Side-chain requirements of a minibinder against an AlpA family phage regulatory protein

The surface covered by the binder is a mostly helical face of the AlpA family phage regulatory protein from Alteromonas sediminis, together with adjoining strands and loops. It mixes nonpolar side chains with positive charges and exposed backbone groups. The binder, a 92-residue minibinder, meets it with two strands, loops and its first helix.

Target sequence: MVILMSNKAITPRWLRMKQLSDYTGFSPAYLYKLISLGKFPASKKIDPKISVWERTVVDEWMDSQVEHQEAL

Starting binder sequence: QFFQFVVRDPDDDSGLTVVPFIEIEAEDGGGGRIRSIQIVFRVVPYIDREDLIILLREEIRNLRRAIRRYPANARELRRILRMFEERLRRLQ

Here is the predicted structure of the unmutated complex.
């Protein structure tokens, strides 16, 4: 079972929707609803058929949500 | 009341896709009743075909759960479900 955990410890720099959903804890439909409302960063198309989110952009968005909810 | 899906092929790389979202407002008192069922069409930038399929499958699951939870509205919910299933079939 040496290959069992090949990529589990590494979060990729570019996230597809499935990975984005796992990373943020939000469902795909909710994420796309937020995107349509301008409340979550839009994806970048690296190919007409491939939309990705940069992990740093997602992290920055998540950090900004914490600051809005509570001053530390 | 006529529903029209205005859905463009995301493979055309228009950058904008009109995506249907199901919004259900439940009655206050409970009892398995729905106050309103709406299909809200929103413009989603840069959604790819795979993600649109993922989103439609999620909405279909939500509709199937709603049919079980709100049996009084099952006829209307099933009609909406068929529309989403047809769109999904055409994408696949």
């Amino acid at each position: 079972m040496v290959i069992l955990m090949s990529n589990k410890a590494i979060t990729p720099r570019w996230l597809r929707m499935k990975q984005l959903s796992d990373y943020t804890g939000f469902s795909p439909a909710y994420l796309y609803k937020l995107i349509s409302l301008g409340k979550f960063p839009a994806s970048k198309k690296i190919d007409p058929k491939i939309s990705v989110w940069e992990r740093t952009v997602v992290d920055e968005w998540m950090d900004s949500q914490v600051e809005h909810q509570e001053a530390l | 009341q006529f529903f029209q899906f205005v859905v463009r092929d995301p493979d055309d790389d228009s950058g904008l896709t009109v995506v249907p979202f199901i919004e259900i407002e439940a009655e206050d008192g409970g009892g398995g009743r729905i106050r309103s069922i709406q299909i809200v069409f929103r413009v989603v930038p840069y959604i790819d075909r795979e993600d649109l399929i993922i989103l439609l499958r999620e909405e279909i699951r939500n509709l199937r759960r709603a049919i079980r939870r709100y049996p009084a509205n099952a006829r209307e919910l099933r009609r909406i479900l068929r529309m989403f299933e047809e769109r999904l079939r055409r994408l696949q």

All structures and binding changes described here are computed by structure prediction, and none is measured. Each variant is made from, and compared with, the best design so far, called the template.

1. I47E appears strongly detrimental to predicted binding. In the template, this loop isoleucine rests against the ring of target Y32, and with glutamate the model finds no reliable binding arrangement. The likely cost is the replacement of a nonpolar contact by a charge that is hard to shield from water.

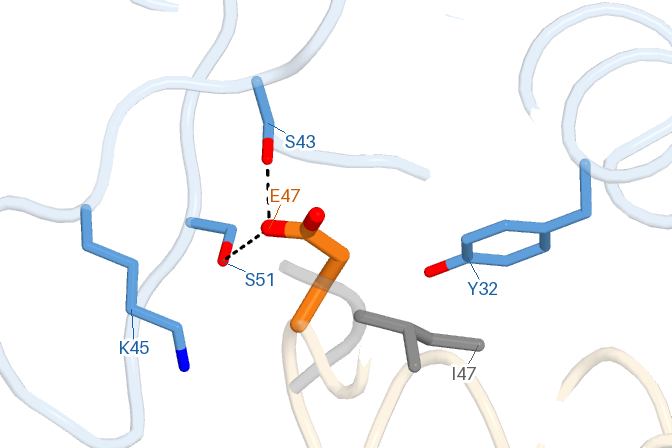
I47E near target Y32, S43, K45 and S51, with the old side chain in gray, the new one in orange and target residues in blue. Throughout, dashed lines are the polar contacts of just the one model drawn; only those that persist from model to model count as bonds in the text.

2. The triple mutant Y46L, D48Y, E50Q is classed as sharply reducing predicted affinity. Binder Y46 forms backbone hydrogen bonds to target S43 and S51 and lies against K45, while binder D48 and E50 both form salt bridges with target R16. The variant cannot be placed with confidence. Losing both acidic partners of R16 is a plausible cause, although the mutations are not separated here.

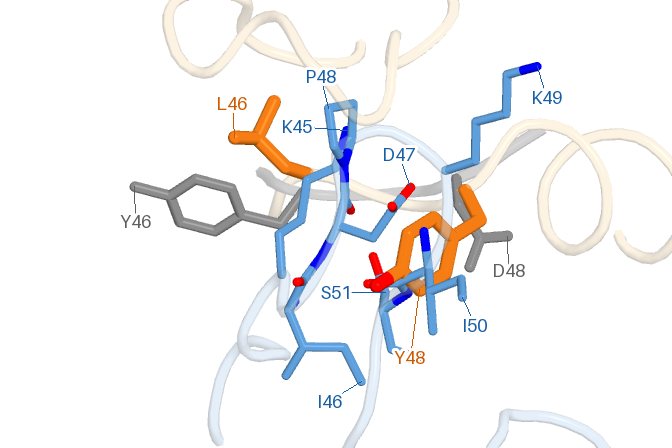
D48Y and Y46L, overlaid on the template's pose, beside target K45 and I46 through S51.

3. Modelling of D48Y alone places it below the template. Besides pairing with target R16, the loop aspartate contacts K49 and hydrogen bonds to the backbone of S51. Tyrosine is bulkier and uncharged, which may explain the uncertain pose. The loss is smaller than in variant 2, suggesting that Y46L, E50Q or both add to the damage there.

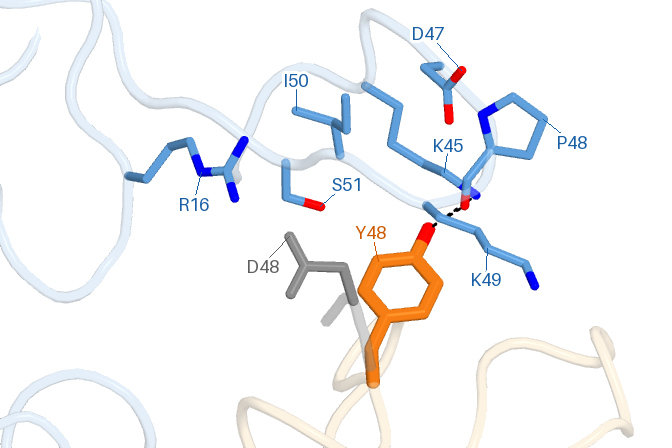
D48Y with target R16, K45 and D47 through S51.

4. I54R appears highly unfavorable for predicted binding. The isoleucine, in the binder's first helix, packs against target P28, whereas the arginine variant has no dependable pose. A long, charged side chain is probably a poor partner for the nonpolar proline ring.

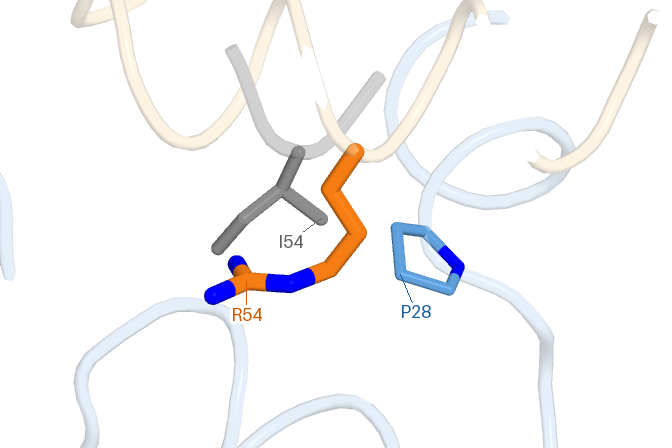
I54R beside target P28.

5. Together, D11Q, R42L and I47F fall in the class of large predicted affinity losses. In the template, loop residue D11 touches target K49, R42 in the second strand touches S36, and I47 touches Y32. No convincing complex emerges. Phenylalanine keeps position 47 nonpolar while changing its shape, but no single mutation can be assigned the loss.

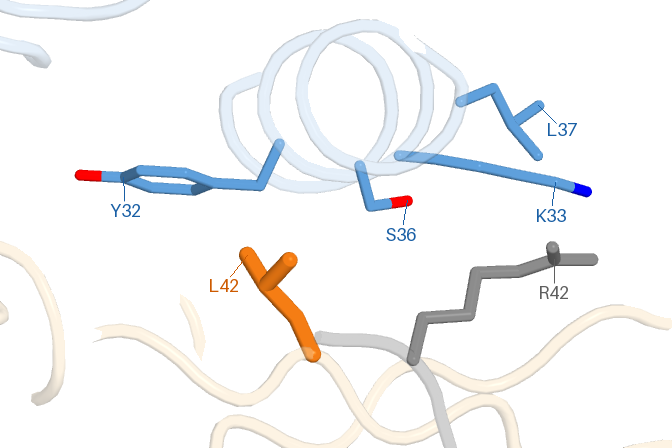
R42L among target Y32, K33, S36 and L37.

6. The prediction for I54V puts it behind the template. Valine is one carbon shorter than the isoleucine that reaches target P28, and the pose again becomes uncertain. The penalty is milder than with arginine, which suggests that nonpolar character helps here but that reach also matters.

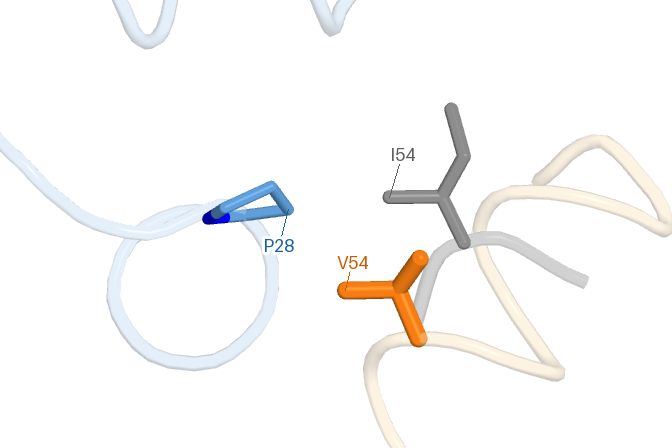
I54V beside target P28.

7. E59P appears detrimental to modelled binding. The glutamate only grazes target A29, so lost contact hardly explains why the variant lacks a reliable pose. Proline cannot donate a backbone hydrogen bond and may distort the first helix, where neighboring binder E58 hydrogen bonds to target S27 and the A29 backbone.

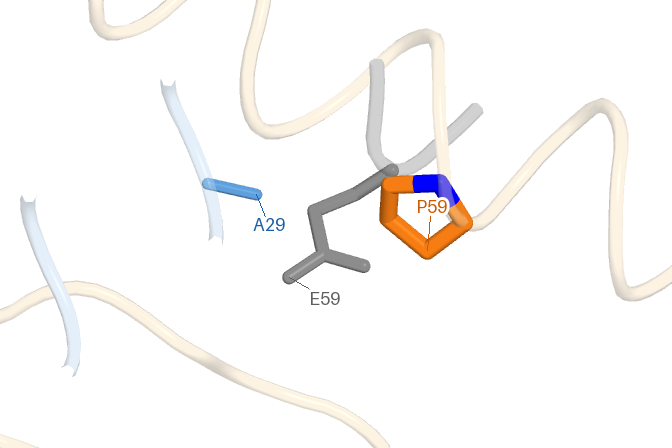
E59P near target A29.

8. Mutant F21K is classified as strongly affinity-reducing in the prediction. The phenylalanine, on the binder's first strand, lies across target Y32 and K33. With lysine, the binding mode is unresolved. The mutation removes a broad nonpolar surface and brings a positive charge toward K33, and either could be responsible.

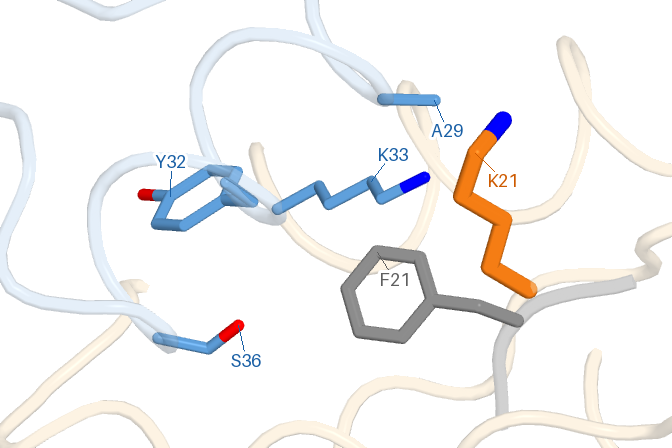
F21K, overlaid on the template's pose, with target A29, Y32, K33 and S36.

9. Modelling ranks R42D far below the template. The arginine packs against target S36, and the aspartate variant has no trustworthy pose. An acid might seem suited to the nearby target K33, but aspartate is short and generally unfavorable in strands, which may outweigh any attraction.

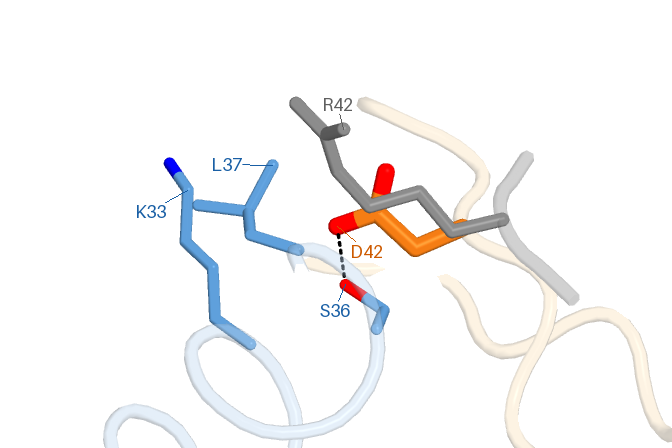
R42D with target K33, S36 and L37.

10. E50R appears to weaken predicted binding. Glutamate near the start of the first helix forms a salt bridge with target R16, and reversing the charge leaves the complex poorly defined. Repulsion between the two arginines is the simplest explanation.

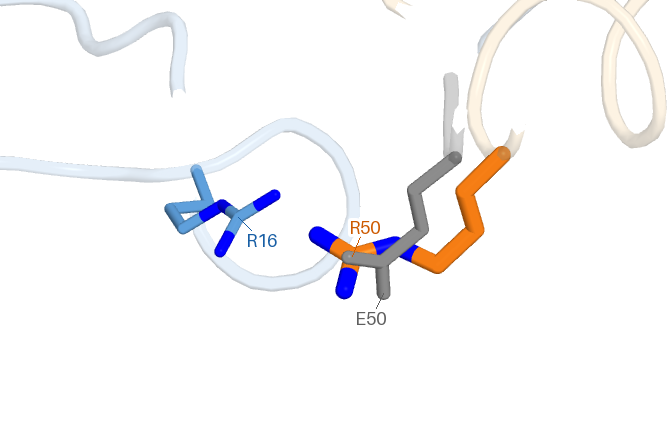
E50R beside target R16.

11. R42Y is classed as lowering the computed affinity. The model cannot settle on a pose that replaces the arginine's contact with target S36. Tyrosine costs less than aspartate, perhaps because it retains bulk and suits a strand, yet its rigid ring seems a poor substitute for a long, flexible chain.

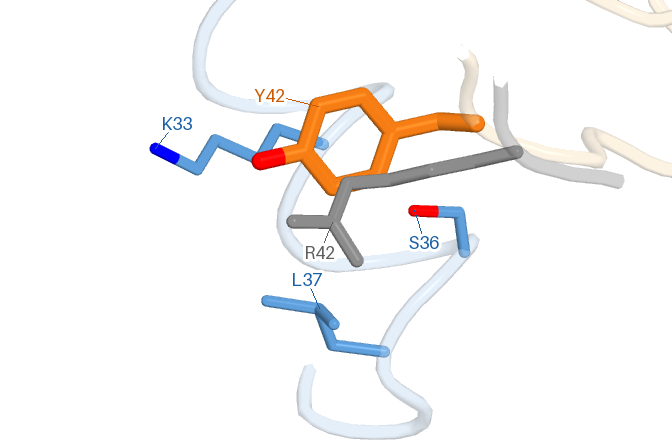
R42Y with target K33, S36 and L37.

12. The calculation places D51I well beneath the template. This first-helix aspartate packs against target M17 and Y32 and also hydrogen bonds to Y32. The isoleucine side chain cannot make that bond, and the variant has no secure pose. Despite its nonpolar neighbors, the position seems to need a hydrogen bond acceptor.

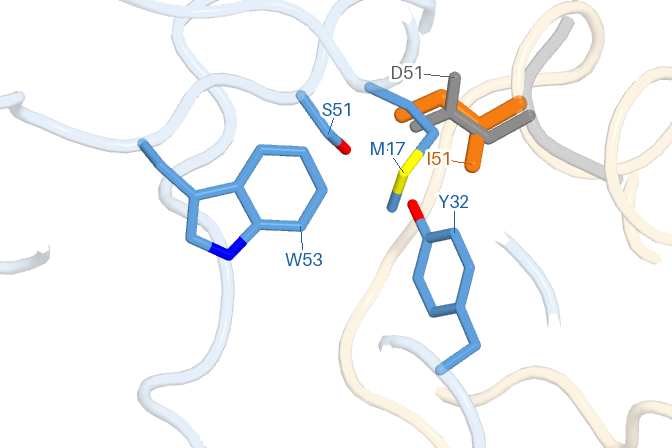
D51I, overlaid on the template's pose, with target M17, Y32, S51 and W53.

13. I54L appears beneficial to predicted binding. The contact shifts from target P28 with isoleucine to target M17 with leucine. Leucine is equally large and nonpolar, but it branches farther from the backbone and favors helices, so it plausibly fits where valine is too short and arginine too polar. This variant becomes the template.

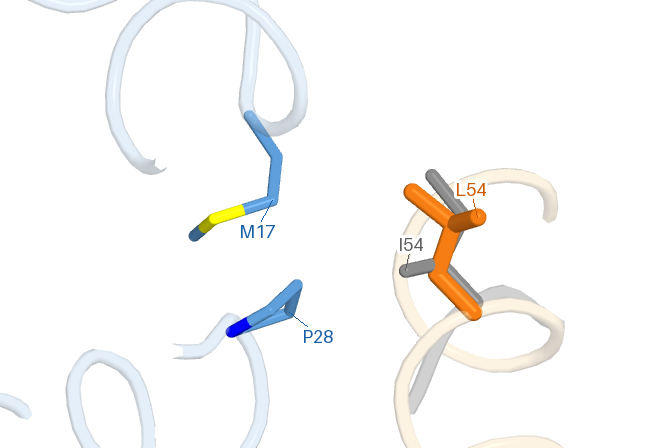
I54L with target M17 and P28.

14. Mutant P45F is classified as affinity-reducing by the model. The proline closes the binder's second strand and rests on target I35, while the phenylalanine variant cannot be positioned reliably. The larger ring may not fit, and the backbone loses a constraint just before the interface loop.

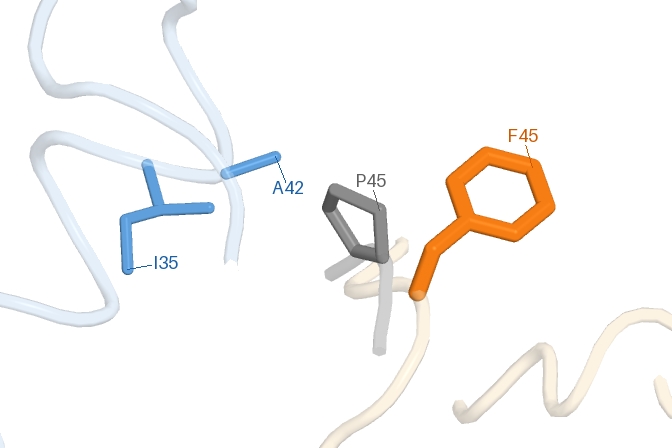
P45F beside target I35 and A42.

15. Modelling puts Y46N far above the template. Asparagine retains the backbone hydrogen bonds to target S43 and S51 and the contact with K45, and it adds a hydrogen bond to the S43 backbone. A small polar side chain thus seems to suit this exposed backbone better than an aromatic ring. Y46N joins I54L in the template.

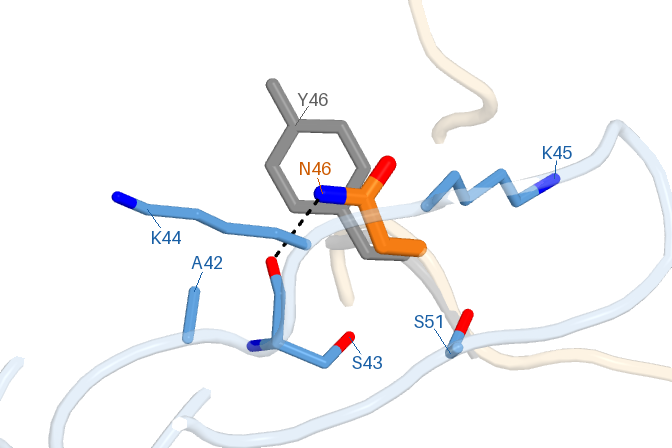
Y46N with target A42 through K45 and S51.

16. P45G appears severely detrimental to predicted binding. Glycine loses the contact with target I35 and makes no other consistently, although binder L54 now touches target P28. Taken with P45F, this suggests that the position needs both the compact nonpolar surface of proline and its rigidity.

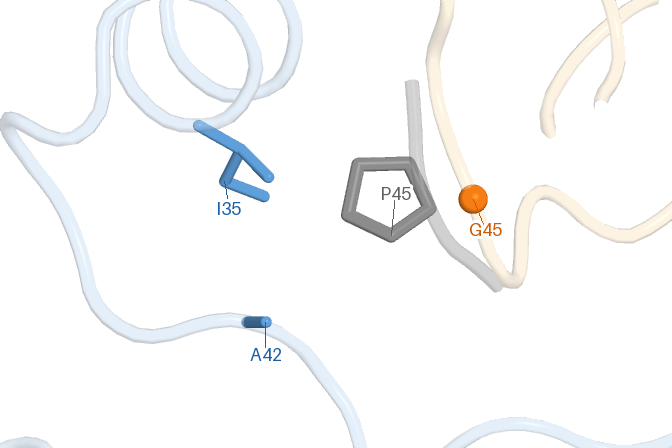
P45G beside target I35 and A42.

17. The combination V43L, N46T, R87Q is classed as enhancing predicted affinity. Binder T46 keeps the asparagine's hydrogen bonds and adds another to target S43, while giving up the contact with K45. Binder residue 43, in the second strand, only brushes target S36 before and after, and residue 87, in the second helix, has no persistent contact in either form. Elsewhere, binder F21 gains contact with target A29, and binder R42 with K33. The threonine hydroxyl offers a plausible explanation, but its effect is not isolated. All three mutations are carried forward.

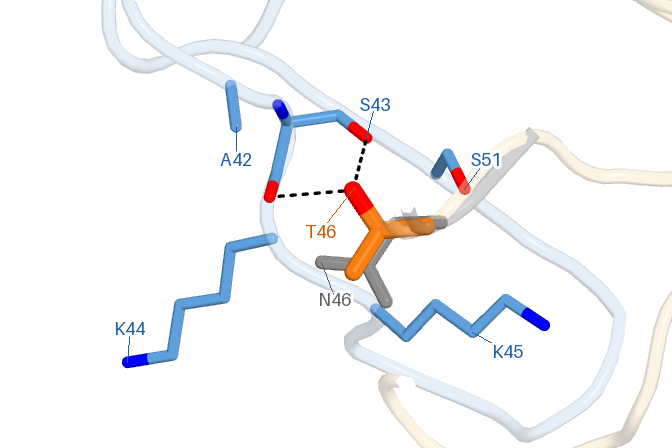
N46T with target A42 through K45 and S51.

18. The prediction for D51Y leaves it far below the template. The aspartate's packing on target M17 and Y32 and its hydrogen bond to Y32 give way to an undetermined pose. Tyrosine can hydrogen bond, but its hydroxyl lies much farther out. Together with D51I, this points to a need for a short polar side chain.

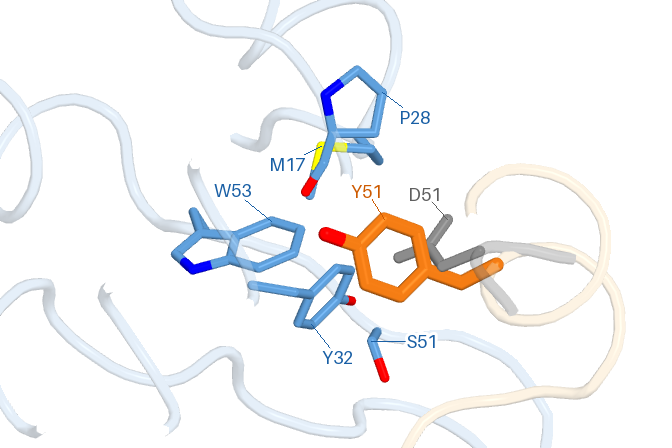
D51Y, overlaid on the template's pose, with target M17, P28, Y32, S51 and W53.

The best design overall is variant 17, which differs from the start by V43L, Y46T, I54L and R87Q. Its predicted binding is much better than that of the starting design, and its interface is modelled with confidence.

Final binder sequence: QFFQFVVRDPDDDSGLTVVPFIEIEAEDGGGGRIRSIQIVFRLVPTIDREDLILLLREEIRNLRRAIRRYPANARELRRILRMFEEQLRRLQ

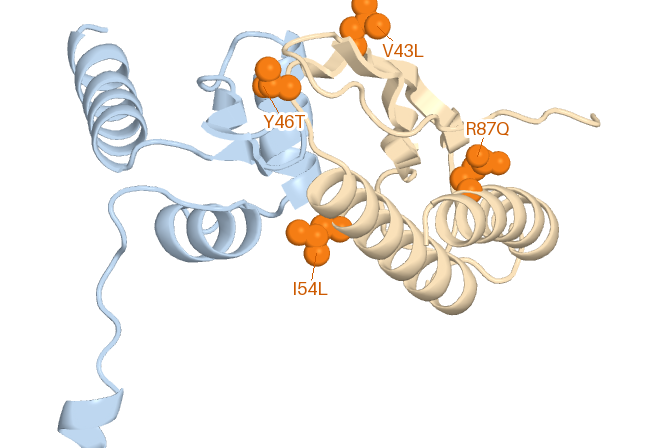
The final complex, with the target in pale blue, the binder in pale orange and the side chains that differ from the start as orange spheres.

The predictions favor a binder that surrounds target Y32 with nonpolar side chains, supplied by F21, V44, I47 and L55, and hydrogen bonds to it through the short D51. They also favor leucine at binder position 54, against target M17 and K18, and proline at 45, against I35. Around this core, binder position 46 does best with a small polar residue that bonds to target S43, and acids at 48 and 50 pair with target R16. Arginine remains the best residue tried at 42, despite its closeness to the like charge of target K33. Binder E23 pairs with K33 and E58 bonds to target S27 and A29, although these two positions, like V44 and L55, are untested.

The same predictions argue against charges at binder positions 21, 47 and 54, removal of the acids facing target R16, and larger side chains at 51. They also disfavor shortening residue 54, replacing P45 with a bulky or flexible residue, and introducing proline into the first helix at position 59.